A surface that mixes exposed hydrocarbon with charged side chains poses a chemical problem for a binder, which must cover the nonpolar patches without stranding the charges beside them. The site considered here, on the ribosomal-protein-L7p-serine acetyltransferase of Liquorilactobacillus, is such a surface, assembled from helices, loops and the edge of a strand. The binder is a 67-residue minibinder. All structures and binding outcomes below come from computational prediction, and none has been measured.

The target sequence is: MFTYAEFTLGNDQIKLTLPDKRQATDLFQAIEHDRQELERWMPWTKATNSIKDEENFINYAREQVIQNKLLELVIVINKTAAGMADLHNIDWENRRAEVGYWLSSDFQGRGIMTETVKRLIKTAFADWSLHKIIIQADNENLASQAVARRLGFSKEAVLKEQLYSGKEFHDLVVYTQLINDWSK

The starting design is: MSKESIIFLIKYTLYELVQKNPELEEYADELIKELSKDEDDESDFSGISLKKLIEIRKEVKEVYLKN

Modelled complex:
């Protein structure tokens, strides 16, 4: 496993690693455990129906990282791969990227995702010289929005009926942060 | 991109290269050794410049994509 960063929160030992096929079983089990909730917010979940599907995504993500098109991190908590966080849709010319994330419900509410995304923000602004970072979330996904608000993102837009999920349309909220507003 | 980030991506790409091509392990090990020598060096003339690291990154990525 290739470790990007590590930290401790309370009794939890967290490693952020680059993706590895050996993590596919844990990640798929986390997806299956939370499938109903993940499908509500994360349409890609419907395409992940086996450990092999997760291995295929991991292989894809590795190739994208190597090509500078993605930074995909696996959230390993006490040796269990339990979620992911990323910088994606990286636009090097316009110096912006999007942040995506999910975490097993077993580990939510402990500050793990907030600390993880904080490190991605630092990478984006301090190491990669990006100008703007974007977090998009379903308007009803209050947990995802709370991460953005805790990290100082501003609600820049609401895109009406942008998402189709659960047989109904949902608004998409767009949270943004500029490098000049970033509190290191 | 910072030196640390470029070195990290070089190391990751070499790791993946060797997983697919074990015969390249000695090549990867020599390059990693050279990069690690410069990681914490704040002394006079021993560090690899940012421009050189960018060049190494491009070459390693090209080797990876060809194999």
């Amino acid at each position: 496993m290739f470790t990007y960063a590590e930290f401790t929160l309370g009794n939890d030992q967290i490693k952020l690693t680059l993706p590895d096929k050996r993590q596919a079983t844990d990640l798929f089990q986390a997806i299956e455990h939370d499938r109903q909730e993940l499908e509500r917010w994360m349409p890609w979940t419907k395409a992940t129906n086996s450990i092999k599907d997760e291995e295929n995504f991991i292989n894809y993500a590795r190739e994208q990282v190597i090509q500078n098109k993605l930074l995909e991190l696996v959230i390993v908590i006490n040796k269990t791969a339990a979620g992911m966080a990323d910088l994606h849709n990286i636009d090097w010319e316009n110096r912006r990227a999007e942040v995506g994330y999910w975490l097993s419900s077993d580990f939510q509410g402990r500050g793990i995702m907030t600390e993880t995304v904080k490190r991605l923000i630092k990478t984006a602004f301090a190491d990669w010289s990006l100008h703007k970072i974007i977090i998009q979330a379903d308007n009803e996904n209050l947990a995802s929005q709370a991460v953005a608000r805790r990290l100082g993102f501003s609600k820049e837009a609401v895109l009406k009926e942008q998402l189709y999920s659960g047989k109904e349309f949902h608004d998409l909220v767009v949270y943004t942060q500029l490098i000049n507003d970033w509190s290191k | 991109m910072s030196k640390e980030s470029i070195i990290f991506l070089i190391k990751y790409t070499l790791y993946e290269l060797v997983q697919k091509n074990p015969e390249l392990e000695e090549y990867a090990d020599e390059l990693i050794k050279e990069l690690s020598k410069d990681e914490d060096d704040e002394s006079d003339f021993s560090g690899i410049s940012l421009k050189k690291l960018i060049e190494i990154r491009k070459e390693v990525k090209e080797v990876y994509l060809k194999n």

At the outset, the binder's first helix lies across target F2, Y4, L18, R62, V65 and I66. Its third helix meets target E63, I66 and N68, and its N-terminus reaches target W92, D127 and W128. Each variant is made from the running best, initially this design.

The first mutation, E16L, replaces a glutamate in the first helix that forms a salt bridge with target R62 and rests against I66. One would expect this variant to bind more tightly than the starting design, and it becomes the running best. The leucine lies against both target residues, suggesting that covering I66 and the hydrocarbon stem of R62 is worth more here than the ion pair.

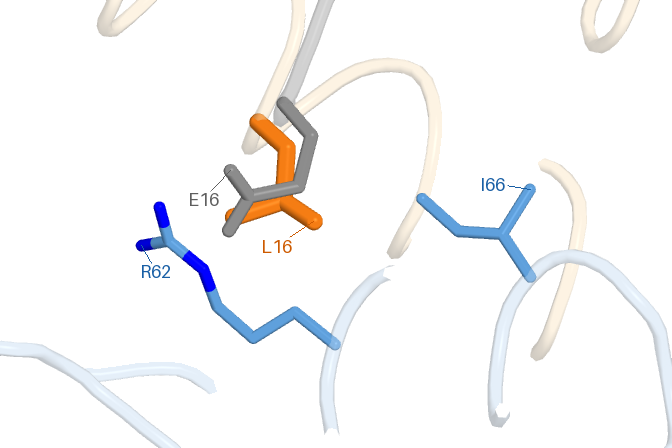
E16L beside target R62 and I66, with the old side chain in gray, the new one in orange and target residues in blue. Dashes in these pictures mark polar contacts in a single prediction; the text goes by what most predictions agree on, which may be fewer bonds.

K61L alters a lysine in the third helix that leans on target I66. Predicted binding improves, and the mutation is carried forward. The leucine touches target Q67 as well as I66, and plausibly makes a better nonpolar neighbor than a flexible, charged chain. Hydrogen bonds between the binder's N-terminus and target D127 also rearrange.

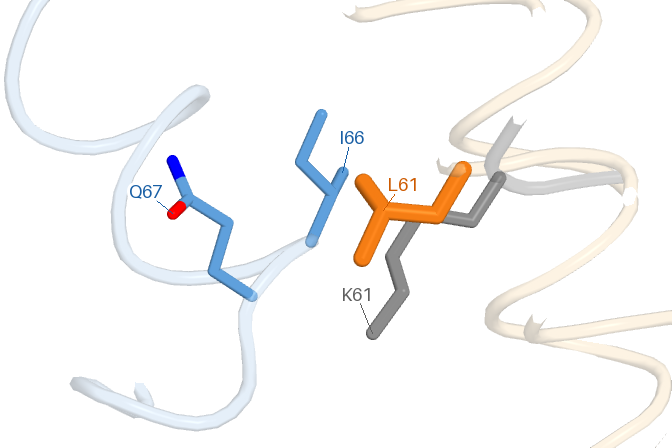
K61L beside target I66 and Q67.

D40E lengthens a loop residue that has no lasting contact with the target. The prediction is that it does essentially nothing to binding, and it is not kept. The glutamate likewise stays clear of the interface, as might be expected of so conservative a change.

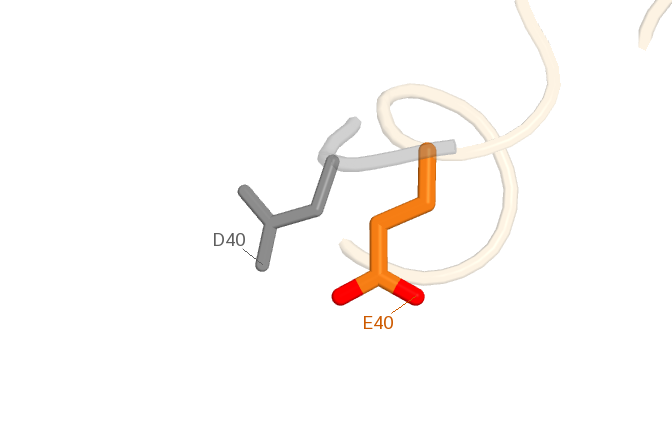
D40E, with no target residue near enough to be drawn.

Y64D removes a third-helix tyrosine that hydrogen-bonds to target E63 and lies against both E63 and I66. The computed reading is a large loss of affinity, so the tyrosine stays. The aspartate makes none of these contacts and sets its negative charge near E63, so lost packing and repulsion probably act together.

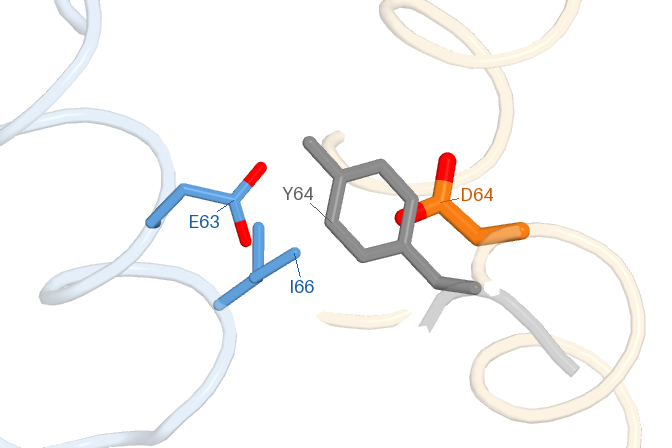
Y64D beside target E63 and I66.

Y12E changes a first-helix tyrosine that nestles among target F2, L18, R62, V65 and I66 and hydrogen-bonds to the backbone of P19. Judged against the running best, the predicted effect is a severe reduction in binding, and the variant is dropped. No reliable bound arrangement emerges. Presumably a carboxylate cannot stand in for an aromatic ring in this largely nonpolar pocket.

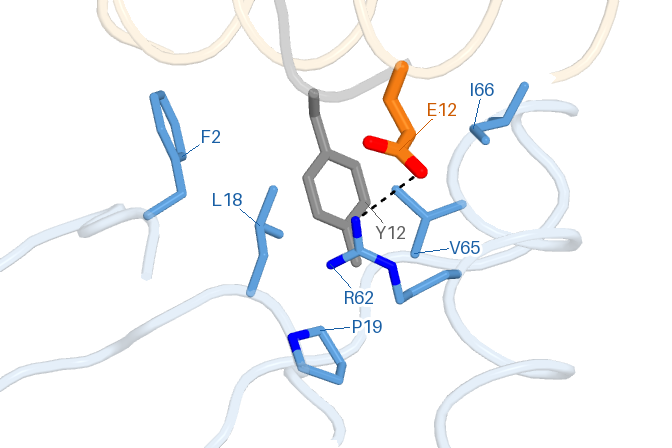
Y12E amid target F2, L18, P19, R62, V65 and I66.

Q19E places a charge on the first helix, where glutamine hydrogen-bonds to target R62. In comparison to the running best, this binder shows a modelled gain in affinity and takes its place. The glutamate forms salt bridges with target K21 and R62. The likely benefit is charge complementarity, achieved with almost no change of shape.

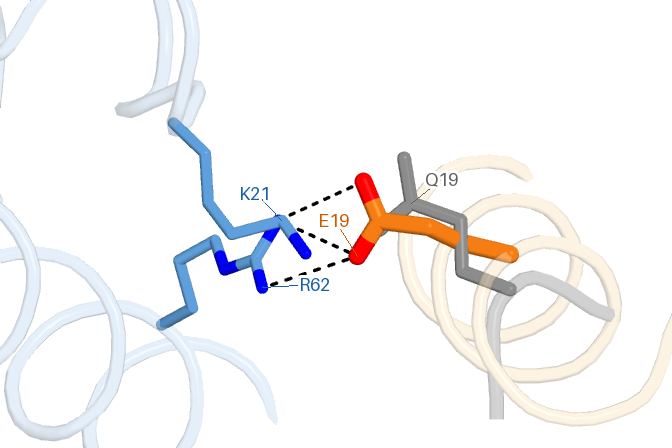
Q19E beside target K21 and R62.

The next variant is K11E+Y12R+R57Y. Binder K11 only grazes target F2, Y12 fills the pocket just described, and R57, in the third helix, hydrogen-bonds to target N68 and the backbone of I66. One would expect much weaker binding, and none of the mutations is retained. The complex cannot be modelled with confidence. Loss of the ring at position 12 is a plausible cause, given Y12E, but the three effects cannot be separated.

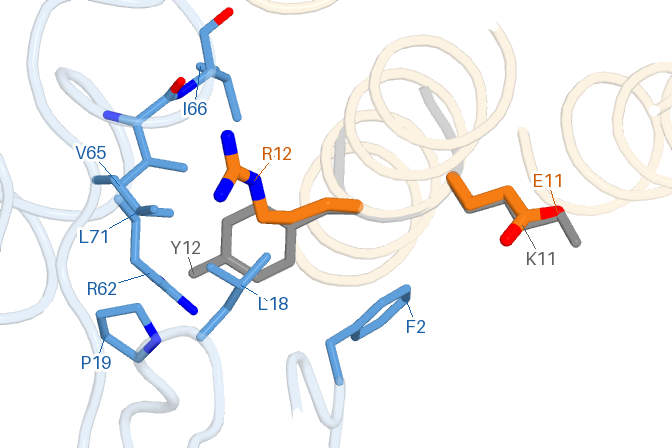
Y12R and K11E, laid onto the earlier design's pose, near target F2, L18, P19, R62, V65, I66 and L71.

Y15D replaces another first-helix tyrosine, which touches target F2 and hydrogen-bonds to target D20. Predicted binding remains comparable, leaving the running best unchanged. The aspartate still contacts F2, although the hydrogen bond is gone. Neither the ring nor that bond appears essential, so an aromatic residue at the interface need not be an anchor.

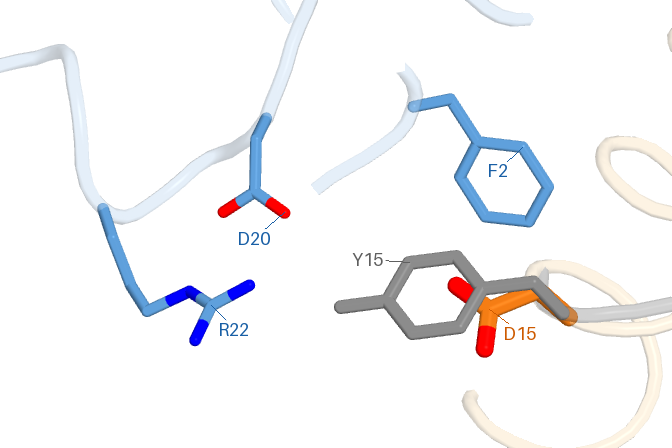
Y15D near target F2, D20 and R22.

Y64E returns to the tyrosine that engages target E63 and I66. The prediction is reduced binding, and the mutation is set aside. Glutamate keeps contact with I66 but loses the hydrogen bond to E63, while binder K20 picks up a salt bridge to that residue. The longer chain's hold on I66 may explain why the loss is milder than with aspartate.

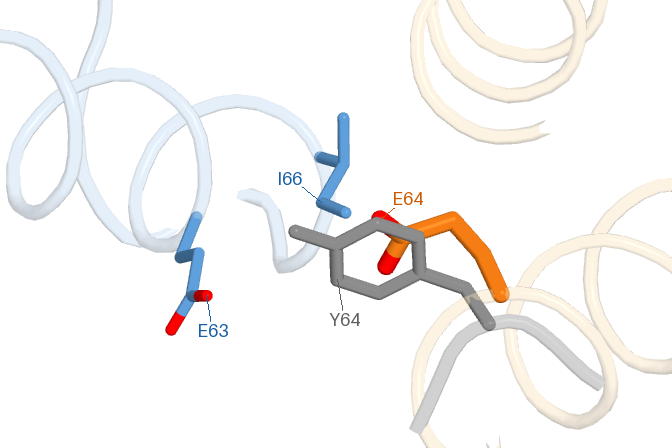
Y64E beside target E63 and I66.

L61K restores the original lysine in place of the leucine that contacts target I66 and Q67. The computed reading is a loss of affinity, so leucine remains. The lysine merely brushes I66, and the N-terminal bonds to target D127 shift again. This agrees with the forward mutation and supports a preference for nonpolar packing here.

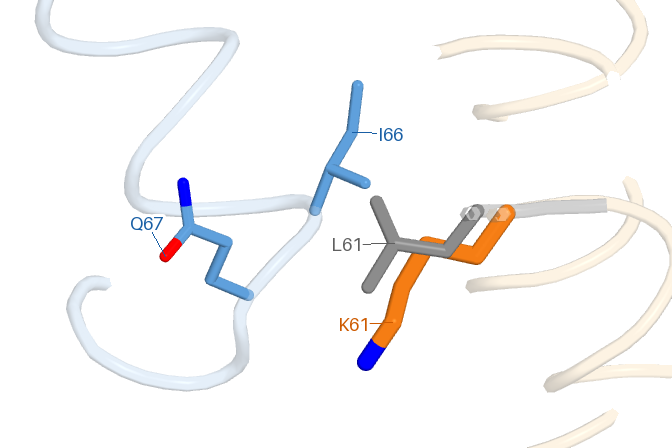
L61K beside target I66 and Q67.

Y64H exchanges the tyrosine lying against target E63 and I66 for a smaller ring. Its predicted effect on binding is neutral, and the running best stands. Histidine reproduces both the hydrogen bond to E63 and the packing against E63 and I66, which suggests that either polar ring can do this job.

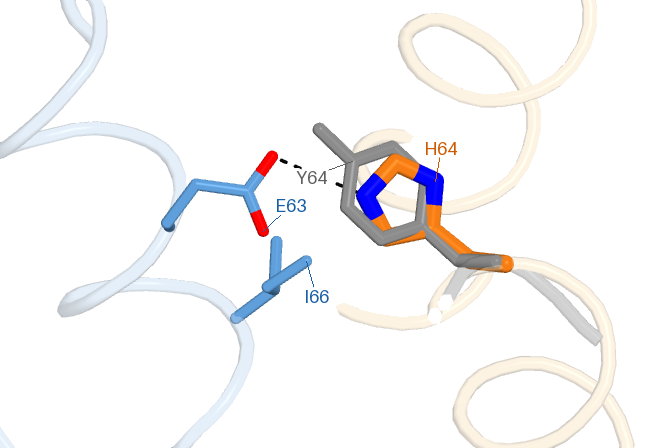
Y64H beside target E63 and I66.

Y64R puts a positive charge where the same tyrosine bonds to target E63 and covers I66. Relative to the running best, the variant shows a modelled loss of affinity and is not adopted. Arginine forms a salt bridge with E63 but gives up the packing, and hydrogen bonds from binder Y15 and R57 to target D20 and N68 disappear. An ion pair apparently does not repay the loss of the ring.

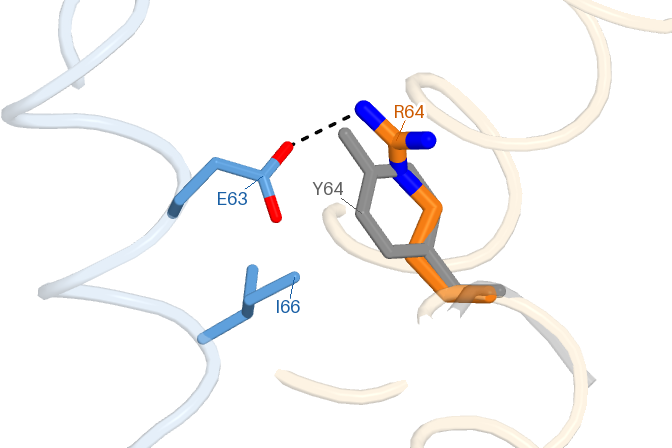
Y64R beside target E63 and I66.

Y12D substitutes a short acid for the tyrosine seated among target F2, L18, R62, V65 and I66. One would expect far weaker binding, and the variant is discarded. As with glutamate, no trustworthy pose is found, reinforcing the inference that this pocket needs bulk and tolerates charge poorly.

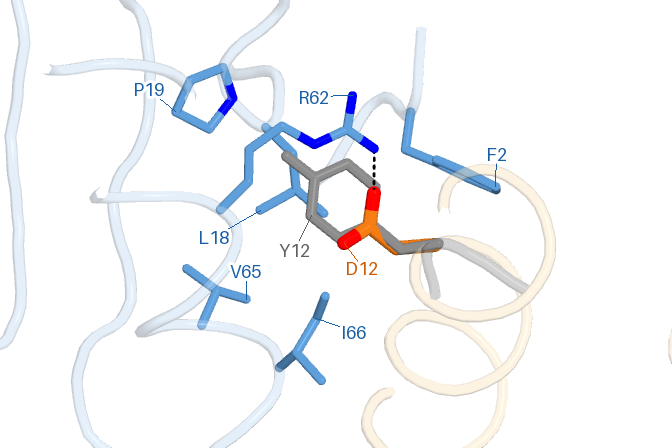
Y12D amid target F2, L18, P19, R62, V65 and I66.

M1L changes the binder's first residue, which rests on target W128 and makes a backbone hydrogen bond with D127. Predicted binding deteriorates, and methionine is kept. Leucine still touches W128, but the backbone bond is lost, as is the bond from binder R57 to target N68. The unbranched methionine may let the terminus settle more easily.

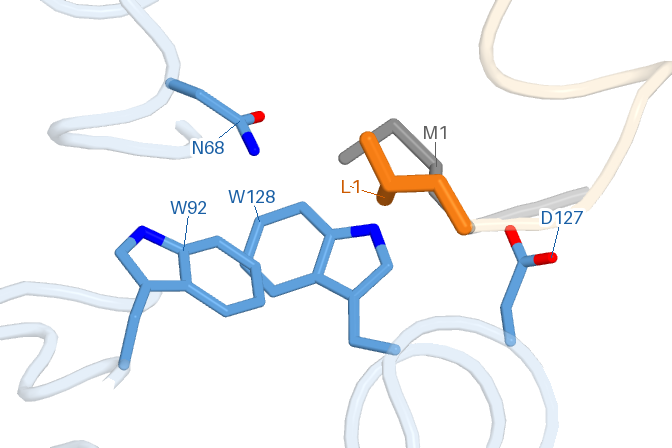
M1L near target N68, W92, D127 and W128.

S2N alters the neighboring serine, which hydrogen-bonds to target D127 through both backbone and side chain. The prediction is no appreciable change in binding, and serine stays. Asparagine also bonds to D127, while binder M1 and S5 lose their bonds to it and binder L9 reaches target V65. These exchanges seem roughly to balance.

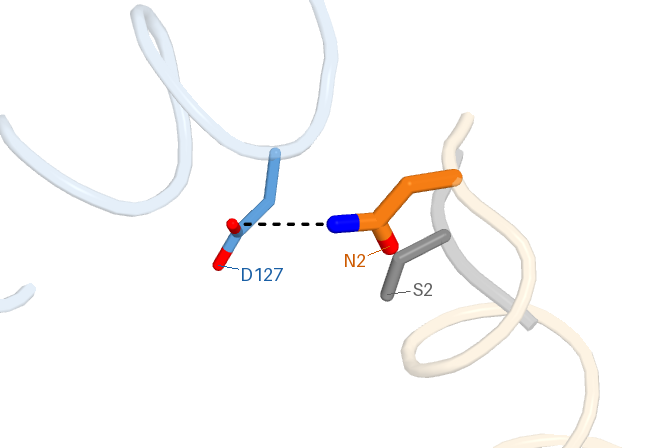
S2N beside target D127.

L16V+L31I+L65R changes one residue in each helix. Binder L16 by now lies against target R62 alone, while L31 and L65 have no persistent target contact. The computed reading is a gain in affinity, and all three mutations are carried forward. Valine touches both R62 and I66, I31 and R65 stay off the interface, and the N-terminus shifts so that binder M1 meets target N68. A better fit at position 16 is plausible, but effects on the binder's own fold could contribute, and no single mutation can be credited.

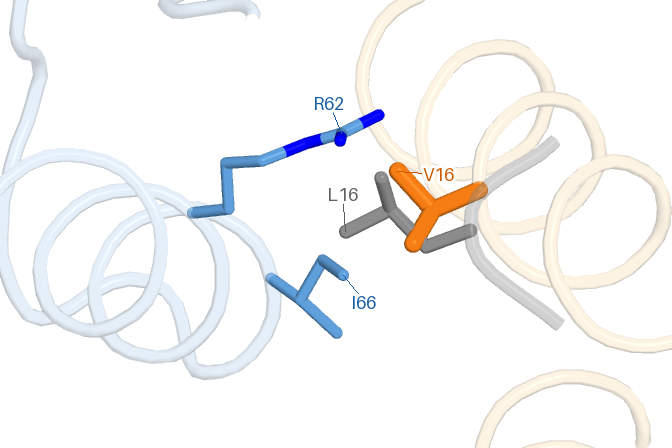
L16V beside target R62 and I66.

This last variant, E16V+Q19E+L31I+K61L+L65R relative to the start, is the best overall. It is predicted to bind far better than the starting design, with a confidently modelled interface.

Its sequence is: MSKESIIFLIKYTLYVLVEKNPELEEYADEIIKELSKDEDDESDFSGISLKKLIEIRKEVLEVYRKN

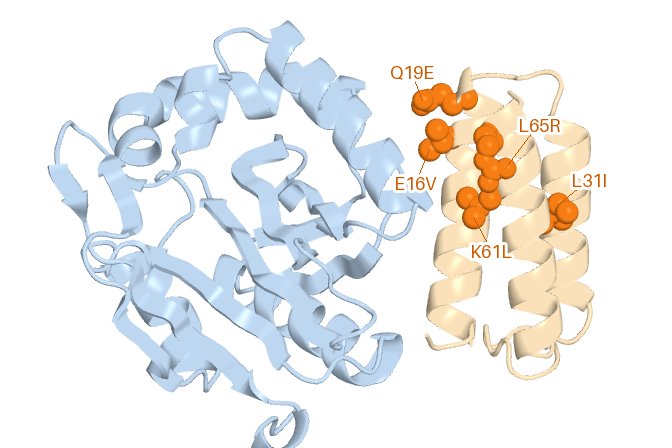
The final complex, with the target in pale blue, the binder in pale orange and side chains that differ from the start as orange spheres.

The predictions favor a binder that covers this target's nonpolar surface and keeps its charges at the margins. Binder position 12 calls for a large aromatic residue, here tyrosine, against target F2, L18, V65 and I66. Position 64 calls for a ring that can hydrogen-bond to target E63 while covering I66, whether tyrosine or histidine. Aliphatic side chains are favored at positions 16 and 61, near target I66, although L61 shows no steady contact in the final model. Glutamate suits position 19, where it pairs with target R62 despite the nearby D20, and methionine is preferred to leucine at position 1, beside target W128. Binder F8 and R57 also contact the target, but neither is tested alone, while positions 2, 15 and 40 accept the substitutions tried. The changes to avoid are acids at position 12, charge of either sign at 64, and a return to glutamate at 16 or lysine at 61, because at this site a salt bridge appears most useful when it costs no packing.